A flat, mixed surface is hard to grip. The site considered here, on the FMN-binding protein from Paraclostridium, sets greasy side chains (leucine, valine, proline) beside positively charged lysines and a loop with exposed backbone groups. A binder has to cover the grease with grease, answer the lysines with acids, and offer hydrogen-bonding partners to the backbone, all from one rigid scaffold.

Target sequence: MKNLVGKAKELKIKKIDTSYFSHLDDGIYEGEYTINPVSVKVSLEIKESKIRNIKIISHDKGLGGKAEKITADVIDAQSLDVDVVSGATVSSKCILKSIENALIK

The binder is a minibinder of 89 residues, built mostly from helices.

Starting binder sequence: SIEERIEETRKEVISQLKNGEISYEEAGDIVEEGALQSILEIRKELEKKLGEPLDTTEDIIKAYPEAKKYLDRFQDILDEIDELKAQNN

Predicted starting complex, target first:
């Protein structure tokens, strides 16, 4: 049996926060990530060195719908260093990695 | 069968939780993994029978509605774990 949850837990998410955001131009940033069968695409609005909005463009999930609250957690914290949602680890990591990928290109 | 796997997962996870043998996080991990592997198995069998790819979970459910029932049962187990966790906080 493959351990998809274990692989997701090993995925490192950079602890990006406002010190990094201050180097970003205002605008829309897009990112995506997949840990099959879960796939996430996001769109971020950066304005005045803050994440103002995160839209989940698509989230193909098995059980992971509860993980979508992570977008609010990231905005509240202004950081990618937020907790995963228990029982939705793969979706949590895909959402966070999609956000990371949008910001670090 | 997938239904037998679901019930075996529920029984073992809930028993191990109540006996203190695994944490709530470990219980959630086991159930999540079972659900993801079940979707991958269903997709593989459906693509073999249909001769075409099924790219999304939504497509899988459209082709085989029983898959949604299985996912709902896995979610029921996760909800049961959450209820047990809340009772012990």
């Amino acid at each position: 049996m493959k351990n998809l949850v274990g692989k997701a837990k090993e995925l490192k998410i950079k602890k990006i926060d406002t010190s990094y955001f201050s180097h970003l131009d205002d605008g829309i940033y897009e990112g995506e990530y997949t840990i099959n069968p879960v796939s996430v695409k996001v769109s971020l609005e950066i304005k005045e060195s803050k994440i103002r909005n995160i839209k989940i463009i698509s989230h193909d999930k098995g059980l992971g719908g509860k993980a979508e609250k992570i977008t609010a957690d990231v905005i509240d914290a202004q950081s990618l260093d937020v907790d995963v949602v228990s029982g939705a680890t793969v979706s949590s990591k895909c959402i966070l990695k999609s956000i990371e990928n949008a910001l670090i290109k | 069968s997938i239904e037998e796997r679901i019930e075996e997962t529920r029984k073992e996870v809930i028993s191990q939780l109540k006996n203190g043998e695994i944490s709530y996080e470990e219980a959630g991990d086991i159930v999540e993994e079972g659900a993801l592997q079940s979707i991958l198995e269903i997709r593989k069998e459906l693509e073999k029978k249909l001769g075409e790819p099924l790219d999304t979970t939504e497509d899988i459910i459209k082709a085989y509605p029983e898959a949604k029932k299985y996912l709902d049962r896995f979610q029921d187990i996760l909800d049961e774990i959450d209820e047990l966790k809340a009772q012990n906080n």

The structures are computed models, and every verdict on binding is a prediction drawn from the modelled interface, not a measurement.

In the starting model, the binder's second helix does most of the work. Its Glu25 and Asp29 pair with target Lys9, the side chains of Glu32 and Glu33 hydrogen-bond to target backbone, and Leu36, Ile39 and Leu40 cover target Pro37. On the fourth helix, Phe74, Gln75 and Leu78 meet target Leu63, while Asp79 and Asp82 pair with target Lys66.

Trial 1 changed serine 15 to threonine, aspartate 55 to proline and leucine 78 to methionine. The set is predicted to strengthen binding, and it became the current lead. Residue 15 had no steady target contact before or after, and residue 55 only grazed target Asp60. Leu78 had rested on target Leu63 and Gly87; Met78 kept only Gly87. Elsewhere, binder Leu36 gained target Val38 and Leu40 gained Asn36, while Thr56, Thr57 and Leu71 lost packing. With gains and losses mixed, the contacts do not settle the cause.

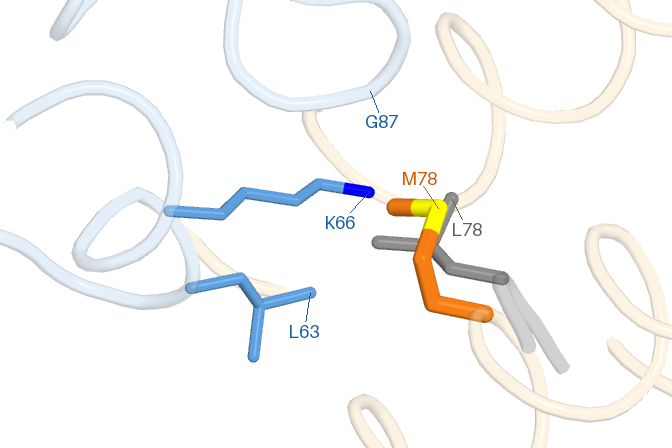
Binder leucine 78 (gray) and its replacement methionine (orange) beside target residues Leu63, Lys66 and Gly87 (blue). Each close-up shows one of several predicted models, with close polar atoms joined by dashes; some don't hold up in repeat predictions, and the text doesn't count them.

Trial 2 changed aspartate 29 to glutamine, glutamate 32 to tryptophan, glutamate 33 to asparagine and aspartate 82 to glutamine. Together they are predicted to weaken binding severely, so the current lead stayed. In that lead, Asp29 paired with target Lys9, Asp82 with Lys66, and Glu32 and Glu33 hydrogen-bonded to target backbone. The variant could not be placed reliably against the target, so its new contacts cannot be read. One plausible reason is that all four changes removed an acid from a surface that presents lysines.

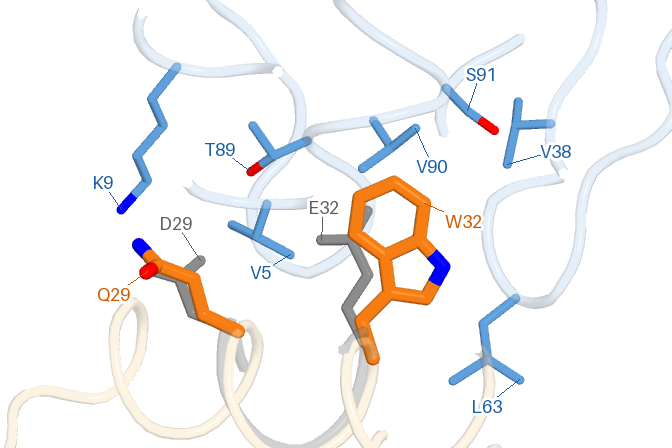
Glutamate 32 to tryptophan and aspartate 29 to glutamine, laid onto the earlier design's pose near target Val5, Lys9, Thr89 and Val90.

Trial 3 changed glutamate 41 to aspartate, isoleucine 42 to valine and alanine 67 to leucine. Binding is predicted to be stronger with this trio, which became the current lead. The first two sit on the second helix and the third on the fourth, and none had a steady target contact before or after. The contacts therefore offer no explanation; any benefit may come from within the binder itself.

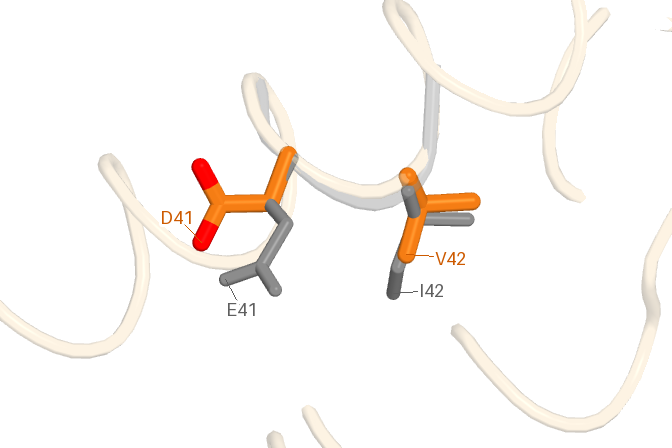
Glutamate 41 to aspartate and isoleucine 42 to valine, with no target residue close enough to be drawn.

Trial 4 changed glutamate 32 to aspartate, glycine 34 to isoleucine, tyrosine 64 to aspartate and aspartate 76 to serine. The model predicted stronger binding again, and this set was carried forward as the current lead. Only residue 32 touched the target. Glu32 had hydrogen-bonded to the backbone of Thr89 and Val90; the side chain of Asp32 bonded to the backbone of Leu63 instead. Nearby, binder Asp29 gave up its salt bridge with Lys9 and hydrogen-bonded to the backbone of Ala88 and Thr89. The shorter acid at 32 may have allowed this exchange, though the other three changes could have contributed.

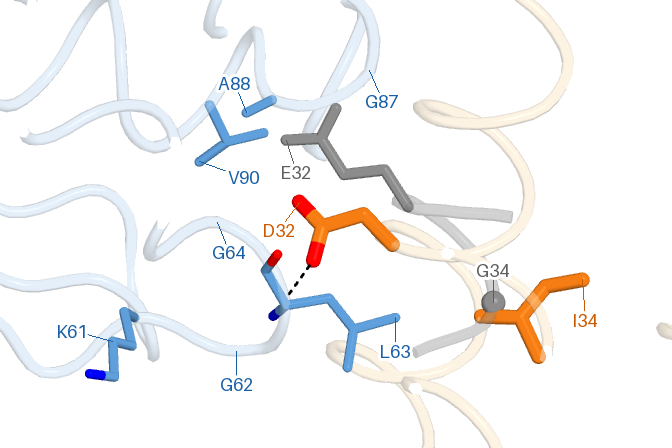
Glutamate 32 to aspartate and glycine 34 to isoleucine, near target Leu63, Gly87, Ala88 and Val90.

Trial 5 changed leucine 40 to glutamine, threonine 57 to arginine and aspartate 82 to alanine. This combination is predicted to weaken binding by a wide margin, and the current lead held. Arg57 actually gained hydrogen bonds to the backbone of target Lys61 and Gly62. Against that, Gln40 lost Asn36, Ala82 lost the salt bridge with Lys66, and Asp29 swapped its backbone bonds for Lys9. Leaving Lys66 without its acidic partner may be part of the cost.

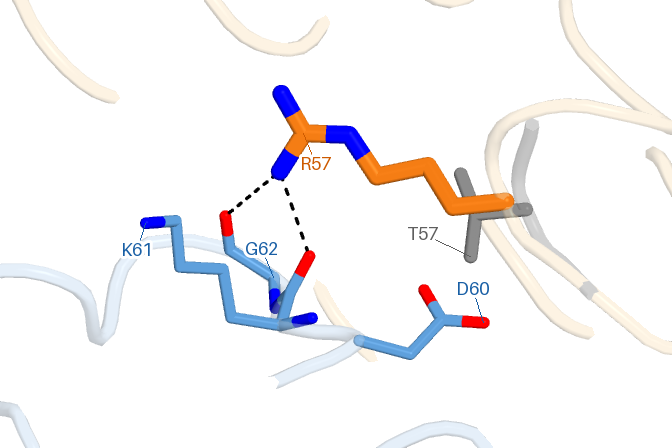
Threonine 57 to arginine, near target Asp60, Lys61 and Gly62.

Trial 6 changed glycine 28 to proline, isoleucine 30 to leucine, leucine 36 to phenylalanine and leucine 40 to isoleucine. Binding is predicted to be far weaker, and the current lead was kept. Phe36 touched the same target residues as Leu36 (Leu4, Pro37, Val38 and Val90), and Ile40 lost only Asn36. Pro28 packed on Gly87, but its neighbor Asp29 lost its bonds to Ala88 and Thr89. Proline fits poorly inside a helix, which may have disturbed that stretch.

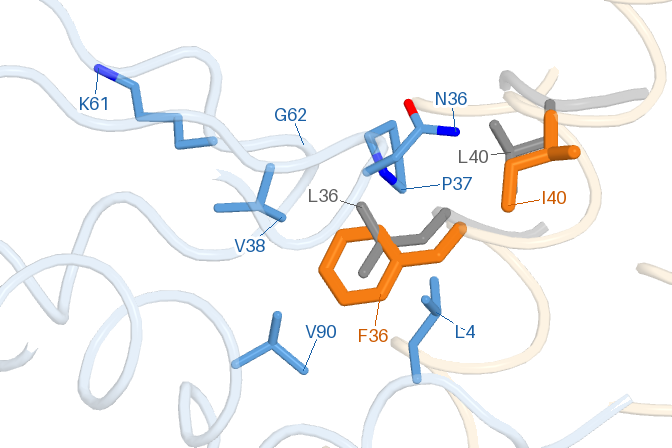
Leucine 36 to phenylalanine and leucine 40 to isoleucine, near target Leu4, Asn36, Pro37, Val38 and Val90.

Trial 7 changed leucine 40 to methionine, arginine 43 to glutamate and glutamine 75 to lysine. The result is a predicted large loss of binding, leaving the current lead in place. Met40 traded target Asn36 for Leu4 and stayed on Pro37. Arg43 had hydrogen-bonded to Asn36, whereas Glu43 reached nothing, and Lys75 only grazed Leu63. Asp29 also went back to Lys9, giving up the backbone of Ala88 and Thr89. The lost bond to Asn36 is one likely contributor.

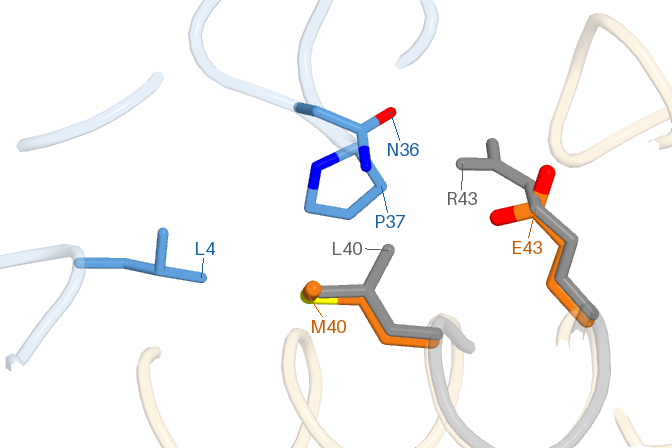
Leucine 40 to methionine and arginine 43 to glutamate, near target Leu4, Asn36 and Pro37.

Trial 8 changed glutamate 25 to alanine, glutamate 33 to methionine and leucine 36 to phenylalanine. These are predicted to weaken binding greatly, so the current lead remained. Ala25 was too small to keep the packing on target Ser86. Phe36 held every contact of Leu36 and added Gly62. Glu33 had hydrogen-bonded to the backbone of Leu4 and Val5; Met33 kept only packing on Asn3. Methionine's side chain is a poor substitute for an acid in such bonds, which may explain some of the drop.

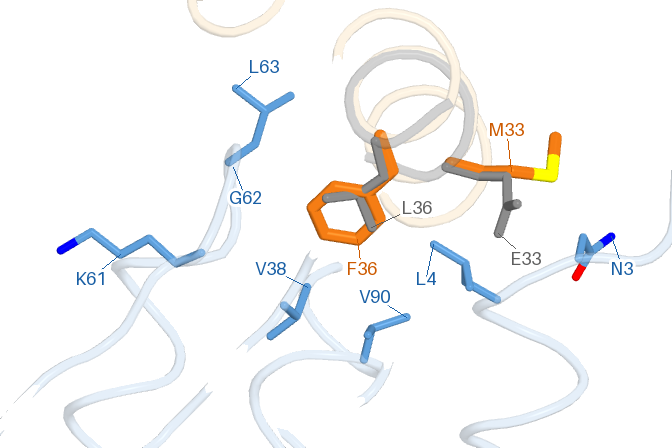
Leucine 36 to phenylalanine and glutamate 33 to methionine, near target Asn3, Leu4, Val38, Gly62 and Val90.

Trial 9 changed aspartate 29 to threonine, glutamate 33 to methionine and lysine 85 to serine. Much weaker binding is predicted, and the current lead was unchanged. Asp29 had hydrogen-bonded to Ala88 and Thr89, but Thr29 merely packed on Val5. Met33 packed on Asn3 and Val5 without the backbone bonds of Glu33. Lys85 had only brushed Ser86. Losing two acids and their hydrogen bonds at once is a reasonable suspect.

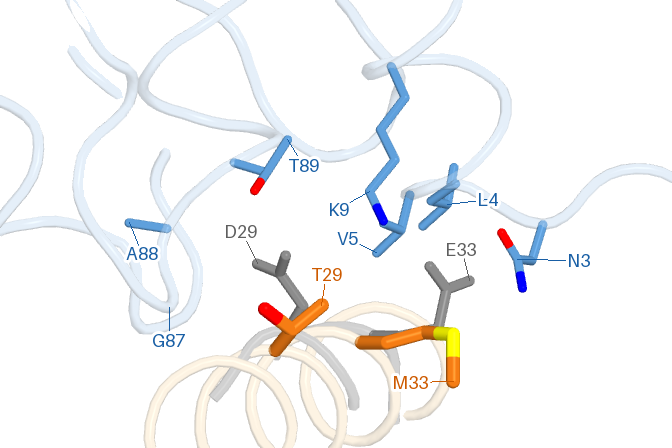
Aspartate 29 to threonine and glutamate 33 to methionine, near target Asn3, Leu4, Val5, Ala88 and Thr89.

Trial 10 changed valine 31 to threonine, alanine 35 to valine, leucine 36 to lysine and glutamine 75 to lysine. The group is predicted to cut binding sharply, and the current lead stood. Val35 and Lys75 still packed on target Leu63. Lys36 stayed on Pro37, Val38 and Val90 but lost Leu4, and Asp29 again left Ala88 and Thr89 for Lys9. A charged side chain is probably a poor match for the greasy patch under residue 36.

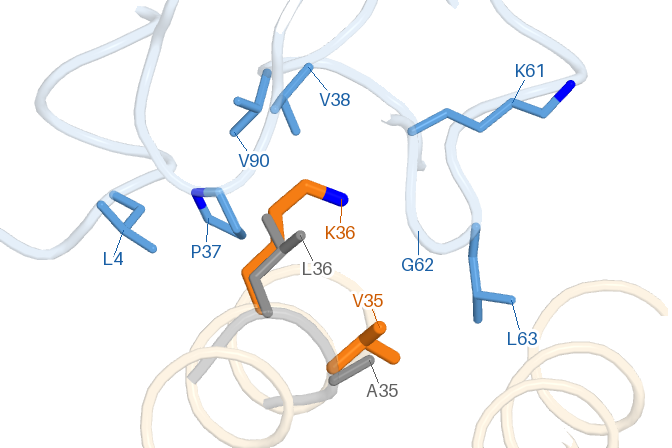
Leucine 36 to lysine and alanine 35 to valine, near target Leu4, Pro37, Val38, Leu63 and Val90.

Trial 11 changed glutamate 33 to arginine, isoleucine 39 to phenylalanine and aspartate 82 to glutamate. A steep fall in binding is predicted, and the current lead survived. Phe39 packed on Pro37 just as Ile39 had. Arg33 kept Asn3 but lost the hydrogen bonds to the backbone of Leu4 and Val5, and Glu82 no longer paired with Lys66. Reversing the charge at 33 may have removed what that spot needs.

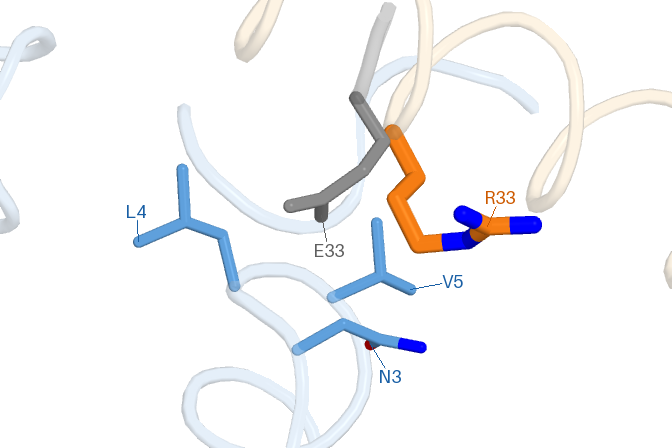
Glutamate 33 to arginine, near target Asn3, Leu4 and Val5.

Trial 12 changed aspartate 32 to asparagine, glutamate 33 to aspartate and aspartate 82 to glutamate. Even these close relatives are predicted to weaken binding strongly, and the current lead stayed put. Asp33 kept its hydrogen bonds to the backbone of Leu4 and Val5, and Glu82 kept its salt bridge with Lys66. Asn32, however, lost the bond to the backbone of Leu63, and Asp29 lost Ala88 and Thr89. The missing negative charge at 32 may matter, though the trial does not isolate it.

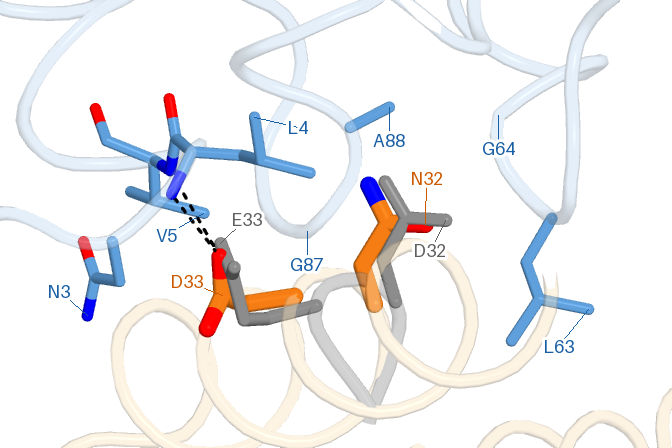
Glutamate 33 to aspartate and aspartate 32 to asparagine, near target Leu4, Val5, Leu63, Gly87 and Ala88.

Trial 13 changed glycine 28 to lysine, alanine 35 to tryptophan, leucine 40 to valine and glutamine 75 to leucine. The prediction is a major weakening, with no new lead. Several contacts grew: Lys28 packed on Ser86 and Gly87, and Trp35 and Leu75 both packed on Leu63. Val40 lost Asn36, and Asp29 lost its bonds to Ala88 and Thr89. Tryptophan is far larger than alanine and may have crowded the helix away from its earlier fit.

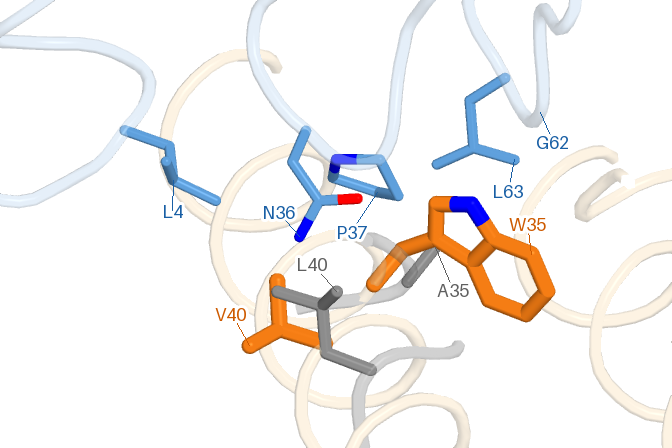
Leucine 40 to valine and alanine 35 to tryptophan, near target Leu4, Asn36, Pro37, Gly62 and Leu63.

Trial 14 changed leucine 36 to glutamine, leucine 71 to glycine and lysine 85 to glutamate. Predicted binding dropped heavily, and the current lead was retained. The whole binder shifted on the target. Gln36 only grazed the residues that Leu36 had covered, while residues 71 and 85 had been marginal from the outset. A polar side chain in place of leucine on this greasy patch is a plausible cause.

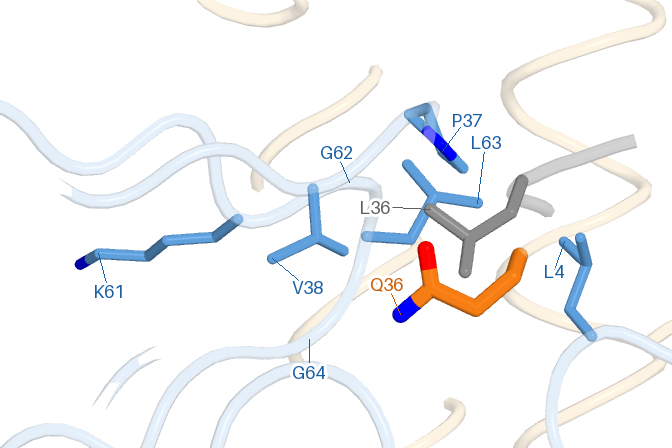
Leucine 36 to glutamine, near target Leu4, Pro37, Val38, Gly62 and Leu63.

Trial 15 changed aspartate 29 to serine, glutamine 37 to valine and glutamine 75 to leucine. This set is predicted to weaken binding, clearly though less drastically than many others, and the current lead was kept. Ser29 lost the hydrogen bonds to Ala88 and Thr89 and only brushed Val5 and Lys9. Asp32 also let go of Leu63, while Glu25 picked up a salt bridge with Lys9. Serine is small and uncharged, so it probably could not replace the acid.

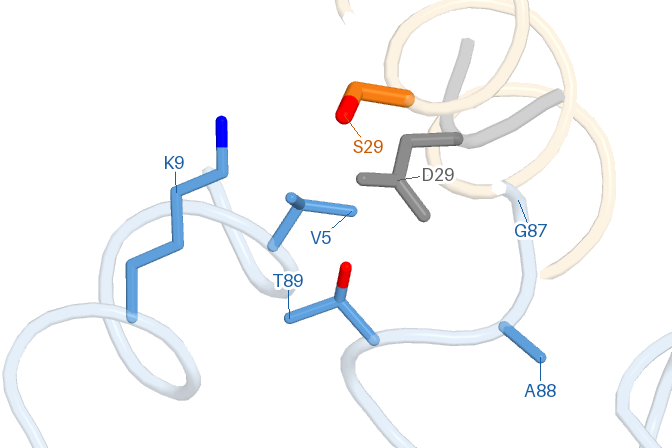
Aspartate 29 to serine, near target Val5, Lys9, Gly87, Ala88 and Thr89.

Trial 16 changed leucine 36 to methionine, glutamine 37 to leucine and leucine 40 to isoleucine. Binding is predicted to weaken, again by a moderate step, and the current lead did not change. Met36 matched all of Leu36's contacts, and Leu37 grazed Leu4 as Gln37 had. Ile40 lost Asn36, and Glu33 lost its bond to the backbone of Leu4. Those small losses fit the direction of the result but do not show which change was responsible.

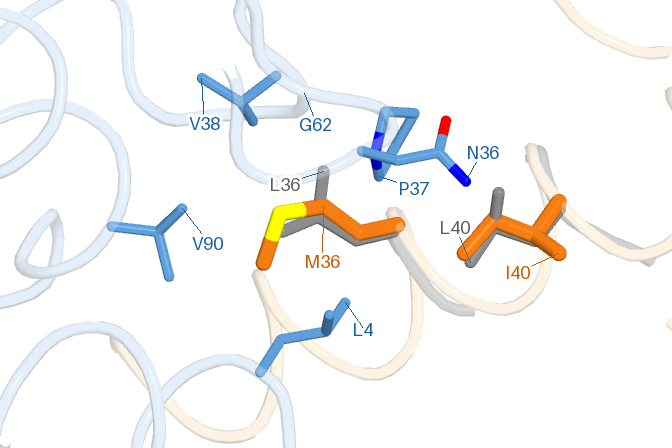
Leucine 36 to methionine and leucine 40 to isoleucine, near target Leu4, Asn36, Pro37, Val38 and Val90.

Trial 17 changed glutamate 25 to glutamine, alanine 35 to lysine and phenylalanine 74 to glutamine. They are predicted to weaken binding profoundly, and the current lead remained. Gln25 gained a hydrogen bond to Ser86. On the other side, Lys35 barely met Leu63, and Gln74 lost it altogether where Phe74 had packed. Swapping greasy contact for polar groups around Leu63 is a likely part of the problem.

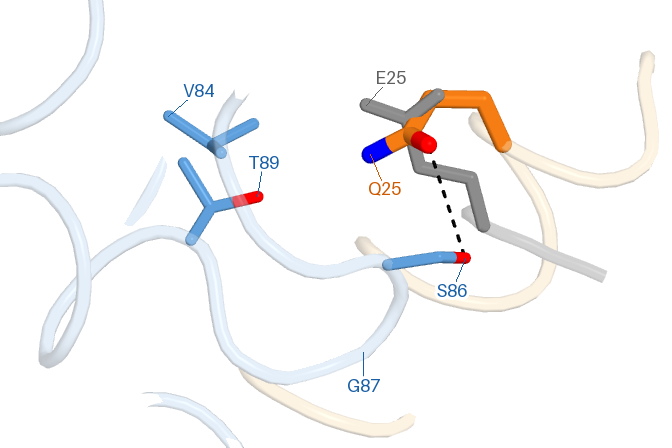
Glutamate 25 to glutamine, near target Val84, Ser86, Gly87 and Thr89.

Trial 18 changed glutamate 25 to leucine, methionine 78 to valine and aspartate 82 to glutamate. Much poorer binding is predicted, so the current lead was not replaced. Leu25 only grazed Ser86. Met78 had packed on Leu63 and Lys66, but the shorter Val78 touched Gly87 instead. Glu82 gave up Lys66 and hydrogen-bonded to Ser86. The lost salt bridge may have contributed.

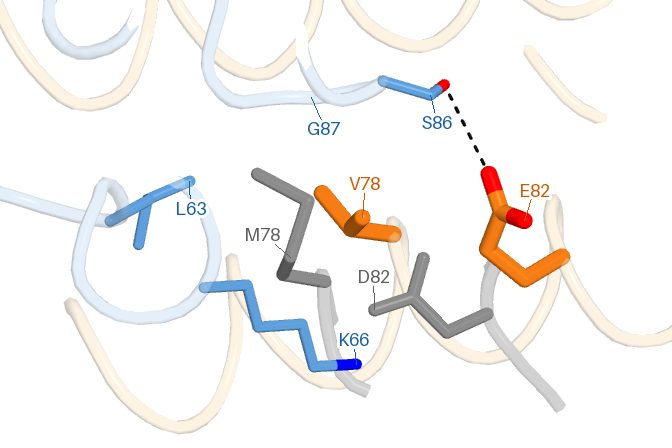
Methionine 78 to valine and aspartate 82 to glutamate, near target Leu63, Lys66, Ser86 and Gly87.

The best design overall is therefore the lead set in trial 4, which combines the changes from trials 1, 3 and 4 and is predicted to bind far more strongly than the start.

Final binder sequence: SIEERIEETRKEVITQLKNGEISYEEAGDIVDEIALQSILDVRKELEKKLGEPLPTTEDIIKADPELKKYLDRFQSIMDEIDELKAQNN

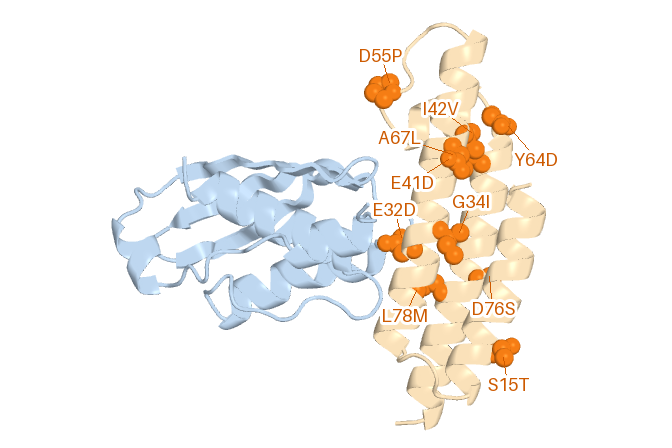
The whole final complex, with the target in pale blue, the binder in pale orange and the side chains that differ from the start as orange spheres.

What does this target want from a binder? The predictions favor acids at binder positions 29, 32 and 33, facing the target's exposed backbone. Aspartate at 29 outdid glutamine, threonine and serine, and its bonds to Ala88 and Thr89 vanished in most of the badly weakened variants. Aspartate at 32 arrived with a gain, while tryptophan and asparagine came with losses. At 33, glutamate is the safest choice, since even aspartate appeared in a losing set. Aspartate at 82 suits Lys66; glutamate there sometimes kept the salt bridge, yet never in a winning set.

The greasy patch of Leu4, Pro37, Val38 and Val90 favors leucine at 36, with lysine and glutamine looking least suitable. Leucine at 40 and arginine at 43 both reach Asn36, and every replacement tried at either came with a loss. Around Leu63, the predictions favor a small alanine at 35, phenylalanine at 74 and methionine at 78. What to avoid is stripping acids from the second helix, placing charge on the greasy patch, or forcing proline or bulk into a helix that already fits. Because the changes always came in groups, these are leanings for each position, not isolated proofs.